# Nanobody mutants against the Monoglobus ribonuclease P protein component

Target, the ribonuclease P protein component from Monoglobus: MKGIAVLKRNTDFRRLYRQGKSAVTSTLVVYAMPNRQGTDRLGLTAGKKVGCAVKRNRAKRRLRALFADYSIKRLSGSVKKSCDFVIVARAAAVDASPARLRADFETAVSKVIKAAGV

Starting nanobody, numbered sequentially along the chain: QVQLVESGGGLVQAGDSLTLSCAASGRTSDVLYMGWFRQHPGKEREFVASIHTEVDFTYYADSVKGRFTISRDDVKNMVYLQMNSLKPEDTAVYYCAATKTPPLKLGARYYDYWGQGTQVTVSS

This is the structural model for those sequences.
Amino acid sequence: MKGIAVLKRNTDFRRLYRQGKSAVTSTLVVYAMPNRQGTDRLGLTAGKKVGCAVKRNRAKRRLRALFADYSIKRLSGSVKKSCDFVIVARAAAVDASPARLRADFETAVSKVIKAAGV
Amino acid sequence: QVQLVESGGGLVQAGDSLTLSCAASGRTSDVLYMGWFRQHPGKEREFVASIHTEVDFTYYADSVKGRFTISRDDVKNMVYLQMNSLKPEDTAVYYCAATKTPPLKLGARYYDYWGQGTQVTVSS
């Protein structure tokens, strides 16, 4: 994913699961917490319930596109603390309508950013 | 909105194994974590183990790490606690718990829904 720093280490994902602010929707879960990196970082995952590798990759691709749009909006808005994000695709993320997936994404990111105070 | 029912408790000898089960029902779709706590006589409930409902992420209290395993069956909406190498110190009432919000710490106060508890007694 060009232009967006990624979370690669399992320990980073585990930190977000344990300590991050979260929001659960029908299609996805978002975790966020402030970081000291100076840039947002994104980790994407899909659980076993999503299905085979093709479905998991489709769900992650859809969420990556939404985060890319969101990331552009963050950079052009008011200065905020940079964050680590983990986004977990739920089974419905594979085939949810574009409108539903975007609405869930926007609801979840808004909620976690507000909860994190950033 | 979420009902939790534990089963599988009993009397066993030190060194034995035992599996606890927790059946979840009701509005479970936005439950984020499920877990097990235990309460020794005269003490507060203490954290034993937790499992994330969407990803392969589990966490254990140091006192049970390596001996206990938490797992889930998504089809049956069940969570299990496999307890191996049981010690008399493991004697307690074990509770299944669930939360729809992230448990920022391991304390019982961060879990919203609770079962009635099942007694585990480990004799020497």

All structures and effects on binding were computed, not determined by experiment.

## 1. Position 54

Following E to D at position 54, the binder was predicted to bind more weakly than the template (the best design so far, here the starting nanobody). In CDR2, E54 had packed against target R90 and formed a salt bridge with it. The mutant had no reliable pose. Aspartate keeps the charge but is one methylene shorter, so reach may have mattered.

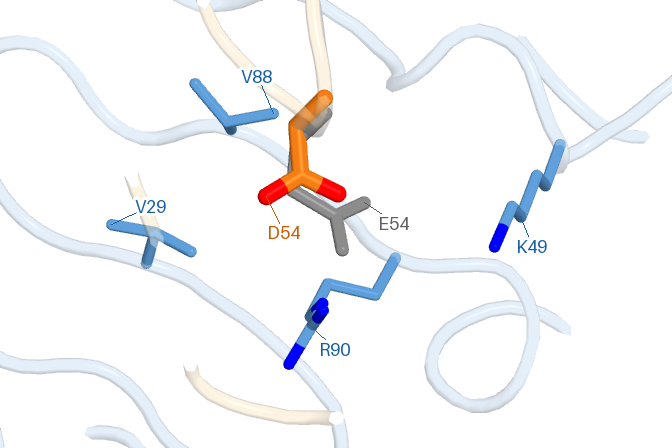
E to D at position 54 near target K49 and R90, with the old side chain gray, the new one orange and target residues blue. Here and below, any dashes link polar atoms that lie close in one sampled model; only those that persist from model to model count as bonds in the text.

## 2. Positions 30, 54 and 106

For D to N at position 30, E to K at position 54 and L to W at position 106, the model indicated impaired binding. Binder D30 and L106 had only grazed target V24 and R18, respectively. Lysine replaced the salt-bridging glutamate with a charge that could repel target R90, but with three mutations and no dependable pose, the cause stayed open.

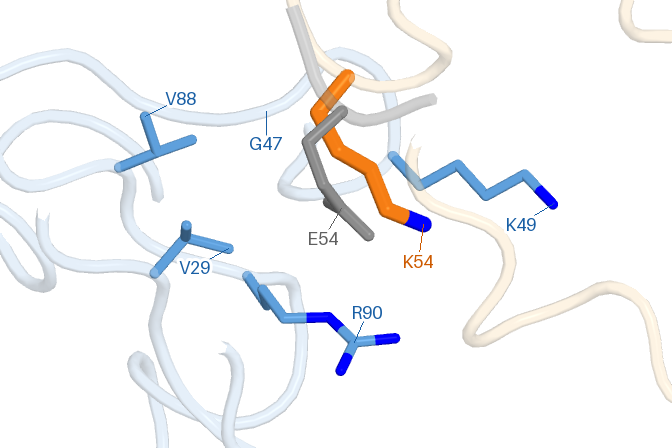
E to K at position 54, with target K49, V88 and R90.

## 3. Position 57

The mutant with F to L at position 57 had lower predicted affinity than the template. The CDR2 phenylalanine had rested against target R14 and Y17. Leucine lacks a flat aromatic face and may have fitted them less well, though the mutant could not be placed with confidence.

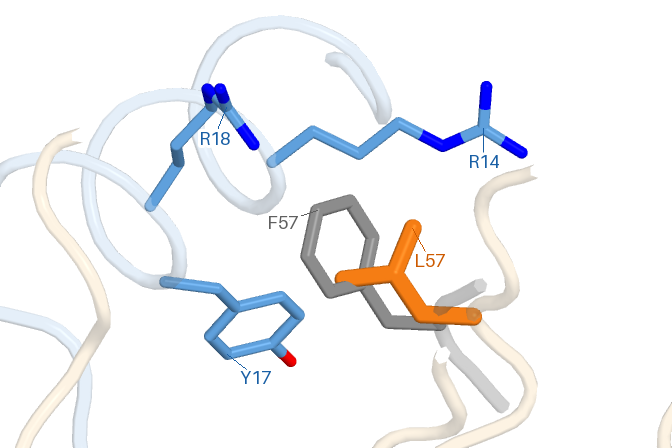
F to L at position 57, with target R14, Y17 and R18.

## 4. Position 104

Under L to F at position 104, predicted affinity rose, and the mutant became the template. In CDR3, L104 had brushed target R18, Q19, G20 and K21, whereas F104 brushed only K21. Binder Y33 also lost its hydrogen bond to the backbone of target Y17. These contacts did not explain the gain.

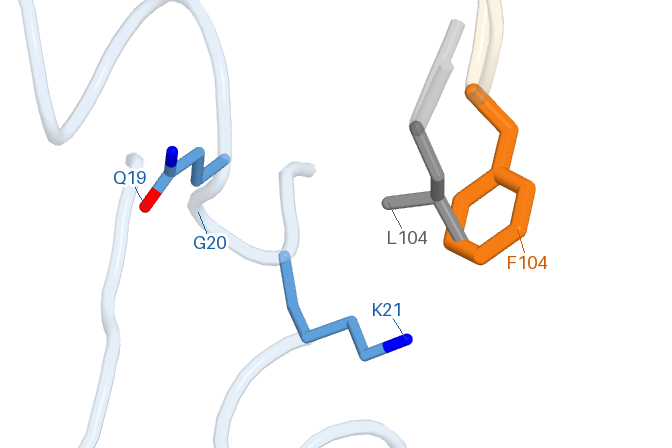
L to F at position 104, with target Q19, G20 and K21.

## 5. Position 54

On the new template, E to D at position 54 yielded a binder predicted to grip the target far less firmly. E54 had still formed its salt bridge with target R90, and the shorter acid again left the pose uncertain. Failing on two backgrounds suggested that negative charge alone was not enough.

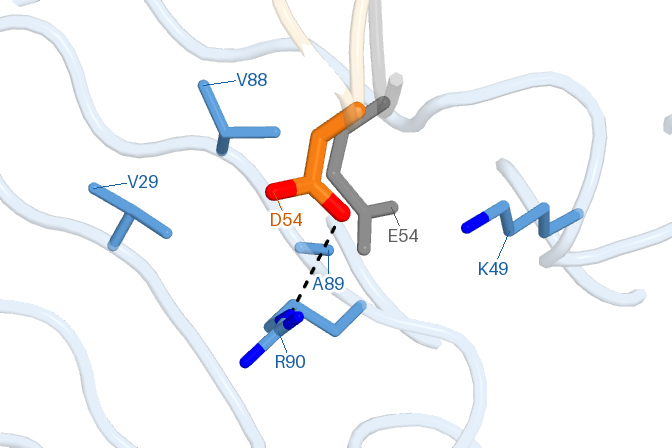
E to D at position 54, with target K49, V88 and R90.

## 6. Positions 30, 32 and 54

With D to E at position 30, L to F at position 32 and E to S at position 54, predicted binding came out far weaker. In CDR1, D30 had lightly touched target R90, and L32 target V24, V29 and Y31. No credible pose emerged. Serine could not replace the salt bridge from binder E54 to target R90, a plausible cause that this mutant did not isolate.

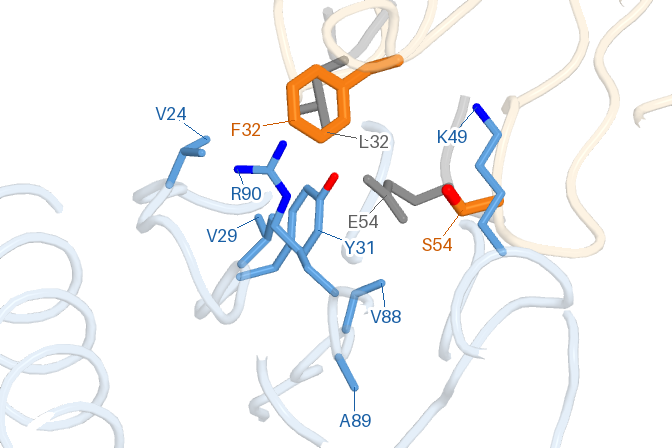
E to S at position 54 and L to F at position 32, with target V24, V29, Y31 and R90.

## 7. Position 103

Following P to T at position 103, the binder was predicted to bind far more strongly, and it became the template. The CDR3 proline had made no lasting contact. Threonine packed against target R18 and hydrogen-bonded to target S22 and the backbone of G20.

Its neighbors engaged too. The backbone of binder P102 bonded to target Y31, while binder F104 packed on target R18 and made a backbone-to-backbone hydrogen bond with target Y17. Adding a hydroxyl and removing proline's ring constraint probably let the loop settle onto this polar surface.

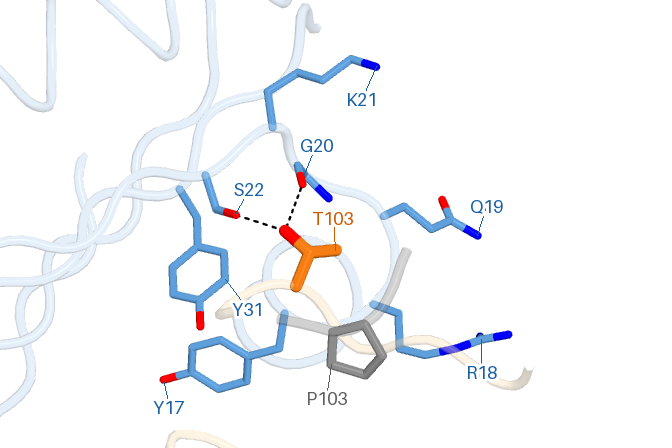
P to T at position 103, with the old binder laid onto the new pose near target R18, G20 and S22.

## 8. Position 102

For P to W at position 102, the model indicated severely impaired binding. Proline had packed against target S22, V24 and Y31, with a backbone hydrogen bond to Y31. Tryptophan made only a backbone bond to S22. Binder F104 lost its bond to target Y17, and CDR2 contacts shifted. The indole was probably too bulky for this spot.

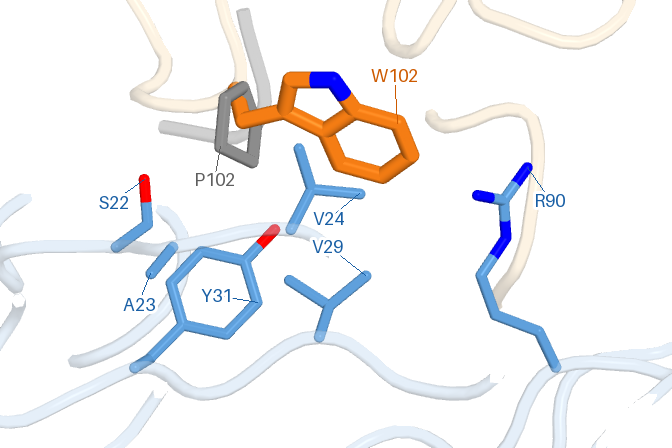
P to W at position 102, with target S22, V24 and Y31.

## 9. Position 53

The mutant with T to W at position 53 had much lower predicted affinity. The backbone of T53, in CDR2, had hydrogen-bonded to target K49, while tryptophan found no stable contact. Binder R27 also came close to the like charge of K49. The large ring may have displaced the loops, a cost that new contacts from binder L32 and Y33 did not offset.

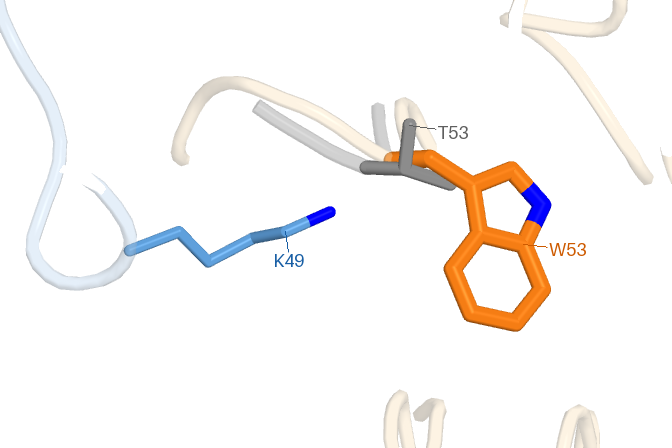
T to W at position 53, with target K49.

## 10. Position 104

Under F to K at position 104, predicted affinity fell sharply. Lysine still packed against target R18, as phenylalanine had, but placed a positive charge beside it and lost the backbone bond to target Y17. Backbone bonds from binder T53 to target K49 and binder T58 to target R14 also disappeared. Repulsion by R18 was the likely cause.

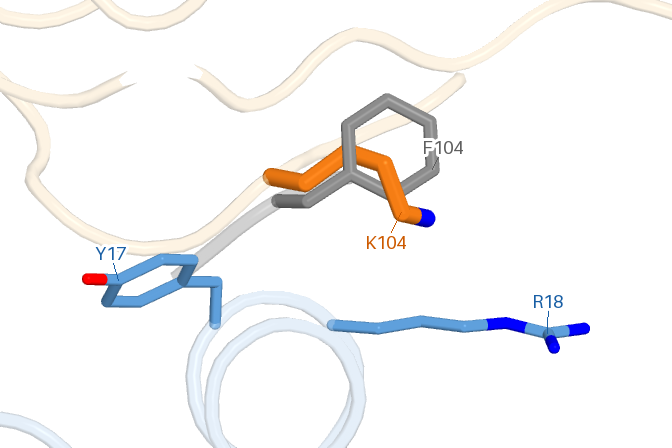
F to K at position 104, with target Y17 and R18.

## 11. Positions 57, 103 and 104

Combining F to S at position 57, T to G at position 103 and F to A at position 104 yielded a binder predicted to grip far less firmly, with no trustworthy pose. All three original residues had packed on target R18. Binder F57 had also covered target R14 and Y17, and T103 had bonded to target G20 and S22. Shrinking them together probably removed too much contact, though no single mutation could be blamed.

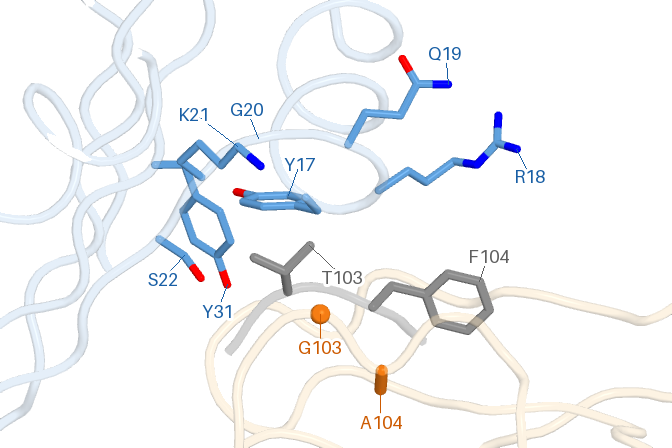
T to G at position 103 and F to A at position 104, laid onto the template's pose near target Y17, R18, G20 and S22.

## 12. Position 102

With P to S at position 102, predicted binding came out about equal, and the template was retained. Serine traded proline's packing and its bond to target Y31 for a backbone bond to target S22. Binder T103 and F104 lost their hydrogen bonds. Gains elsewhere may have compensated: binder L32 packed on target V29, Y33 bonded to the target Y17 backbone, and E54 formed a salt bridge with target K49.

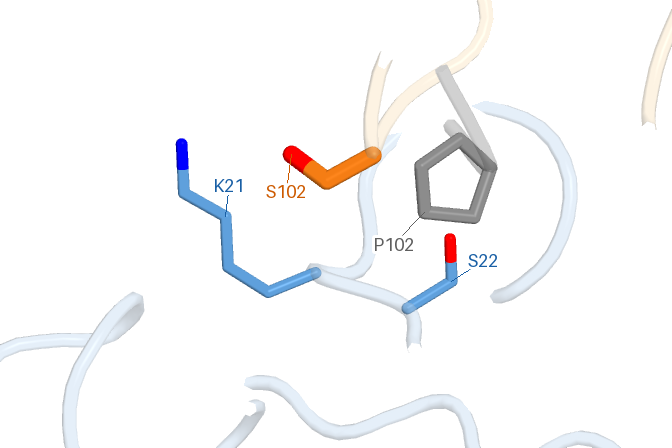
P to S at position 102, with the old binder laid onto the new pose near target K21 and S22.

## 13. Position 54

Following E to H at position 54, the binder was predicted to bind more weakly. Histidine packed on target K49 and V88 in place of glutamate's packing and salt bridge with R90. Binder D30 took up a salt bridge with R90, but CDR3 lost hydrogen bonds to the target G20 and Y17 backbones. A largely neutral ring seemed a poor substitute for a long acid here.

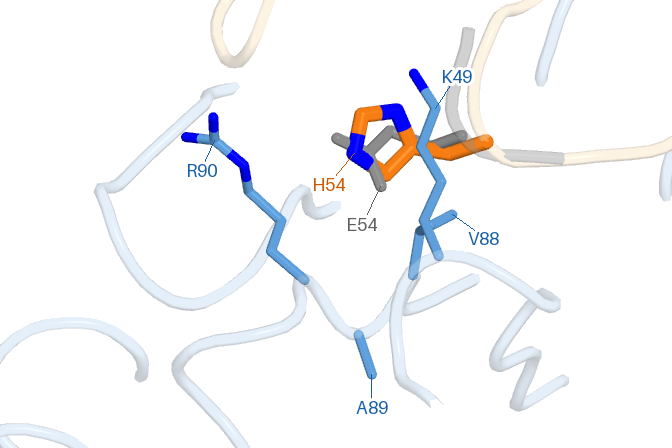
E to H at position 54, with target K49, V88 and R90.

## 14. Position 52

For H to F at position 52, the model indicated improved binding, and the mutant became the template. The CDR2 histidine had hydrogen-bonded to target Y31, whereas phenylalanine packed against both Y17 and Y31. A nonpolar ring apparently suited these tyrosines better. The gain came despite lost contacts between binder T53, V55 and F57 and target K49, V88 and R18, respectively.

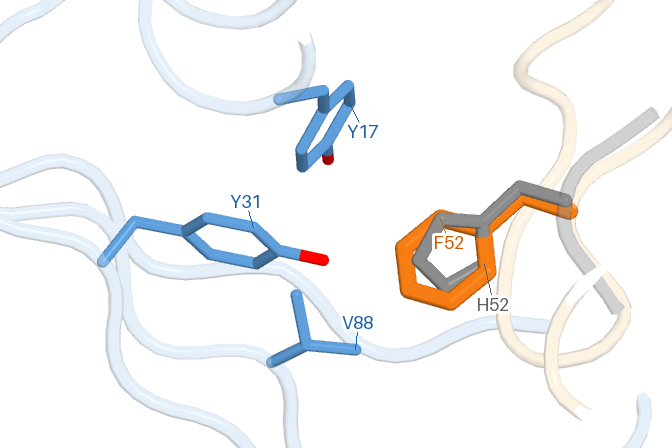
H to F at position 52, with target Y17, Y31 and V88.

## 15. Position 102

The mutant with P to A at position 102 roughly matched the template in predicted affinity and was not kept. Alanine preserved the backbone hydrogen bond to target Y31 and packed on that tyrosine instead of target S22. As with serine, a small residue appeared sufficient without proline's ring.

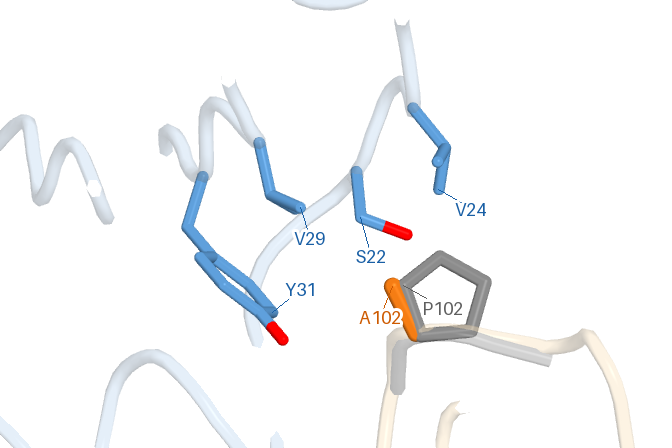
P to A at position 102, with target S22, V24 and Y31.

## 16. Position 32

Under L to Y at position 32, predicted affinity dropped. Tyrosine kept leucine's packing on target V24 and added packing and a hydrogen bond with target R90. Binder T53 regained its bond to target K49, but P102 lost its packing on target S22, and T103 its bond to the target G20 backbone. The larger CDR1 residue may have disturbed the seating of CDR3.

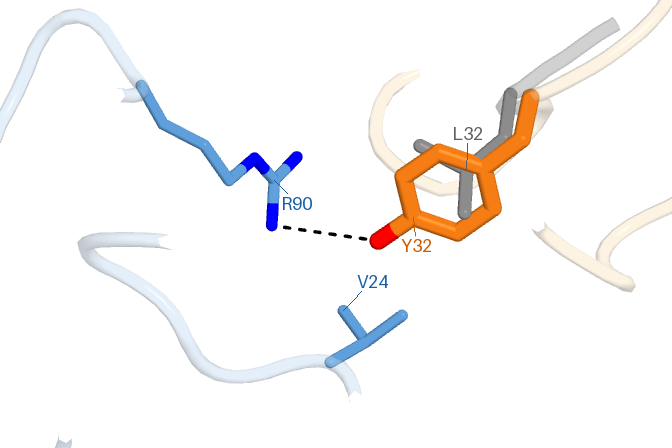
L to Y at position 32, with target V24 and R90.

## 17. Positions 57, 102 and 104

Combining F to A at position 57, P to A at position 102 and F to M at position 104 yielded a binder predicted to grip more firmly, and it became the template. Binder A57 still packed on target Y17 but gave up R14, which binder Y59 now contacted. A102 again packed on and bonded to target Y31, and M104 preserved phenylalanine's contacts with target Y17 and R18. Binder F52 gained packing on target V88, while T103 lost its bond to target G20.

A102 alone had been neutral, and the other mutations were not tested singly, so the credit belonged to the set. Position 57 evidently did not need an aromatic ring on this background.

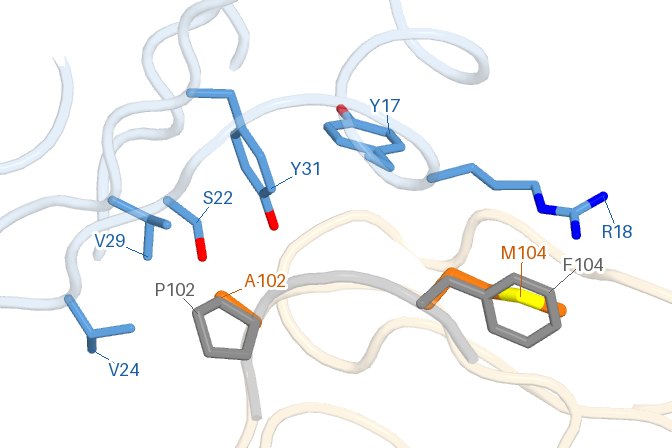
P to A at position 102 and F to M at position 104, with target Y17, R18, S22 and Y31.

## 18. Position 32

With L to Y at position 32 on this template, predicted binding came out weaker. Tyrosine again added packing and a hydrogen bond with target R90 to the existing V24 contact. Binder Y59 gained a bond to the target R14 backbone, but F52 lost its packing on target V88, and A102 its packing on target Y31. On both backgrounds, the added contacts seemed to cost a better fit nearby.

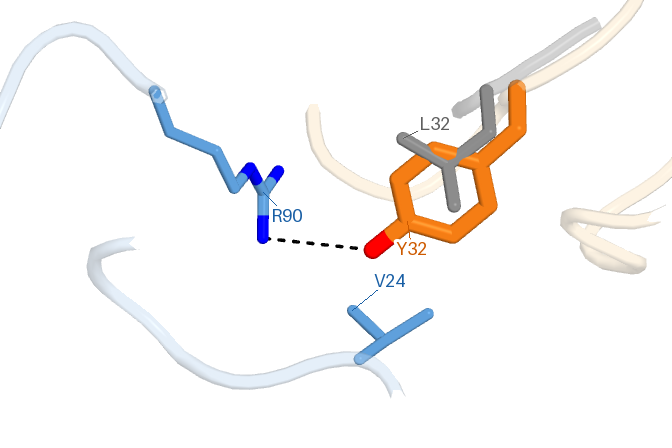
L to Y at position 32, with target V24 and R90.

## The final design and what the target wants

The best design was mutant 17, which carried F52, A57, A102, T103 and M104. It had a confidently modelled interface and was predicted to bind far better than the starting nanobody.

Final sequence: QVQLVESGGGLVQAGDSLTLSCAASGRTSDVLYMGWFRQHPGKEREFVASIFTEVDATYYADSVKGRFTISRDDVKNMVYLQMNSLKPEDTAVYYCAATKTATMKLGARYYDYWGQGTQVTVSS

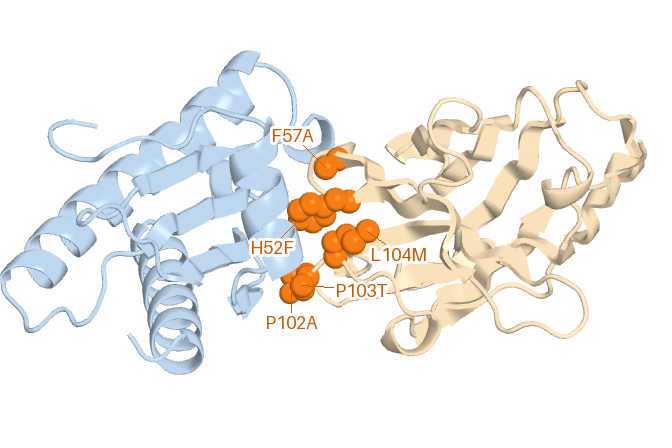
The whole final complex, with the target pale blue, the binder pale orange and the side chains that differ from the start as orange spheres.

The predictions favored a binder whose CDR2 and CDR3 carried the interface. Glutamate was preferred at position 54, where it finally formed salt bridges with target K49 and R90. Phenylalanine suited position 52, against target Y17, Y31 and V88. Threonine at position 103, packing on target R18 and bonding to S22, gave the largest single gain. Position 104 did well with an uncharged, sizeable side chain against R18, either phenylalanine or methionine. Position 102 accepted the small residues proline, alanine and serine. Binder L32 on target V24 and binder Y59 on target R14 and R18 provided support.

The predictions argued against shortening or replacing E54, placing lysine at 104 beside target R18, and adding bulk with tryptophan at 53 or 102 or tyrosine at 32. Position 57 called for caution, since leucine alone fared worse and alanine succeeded only in combination.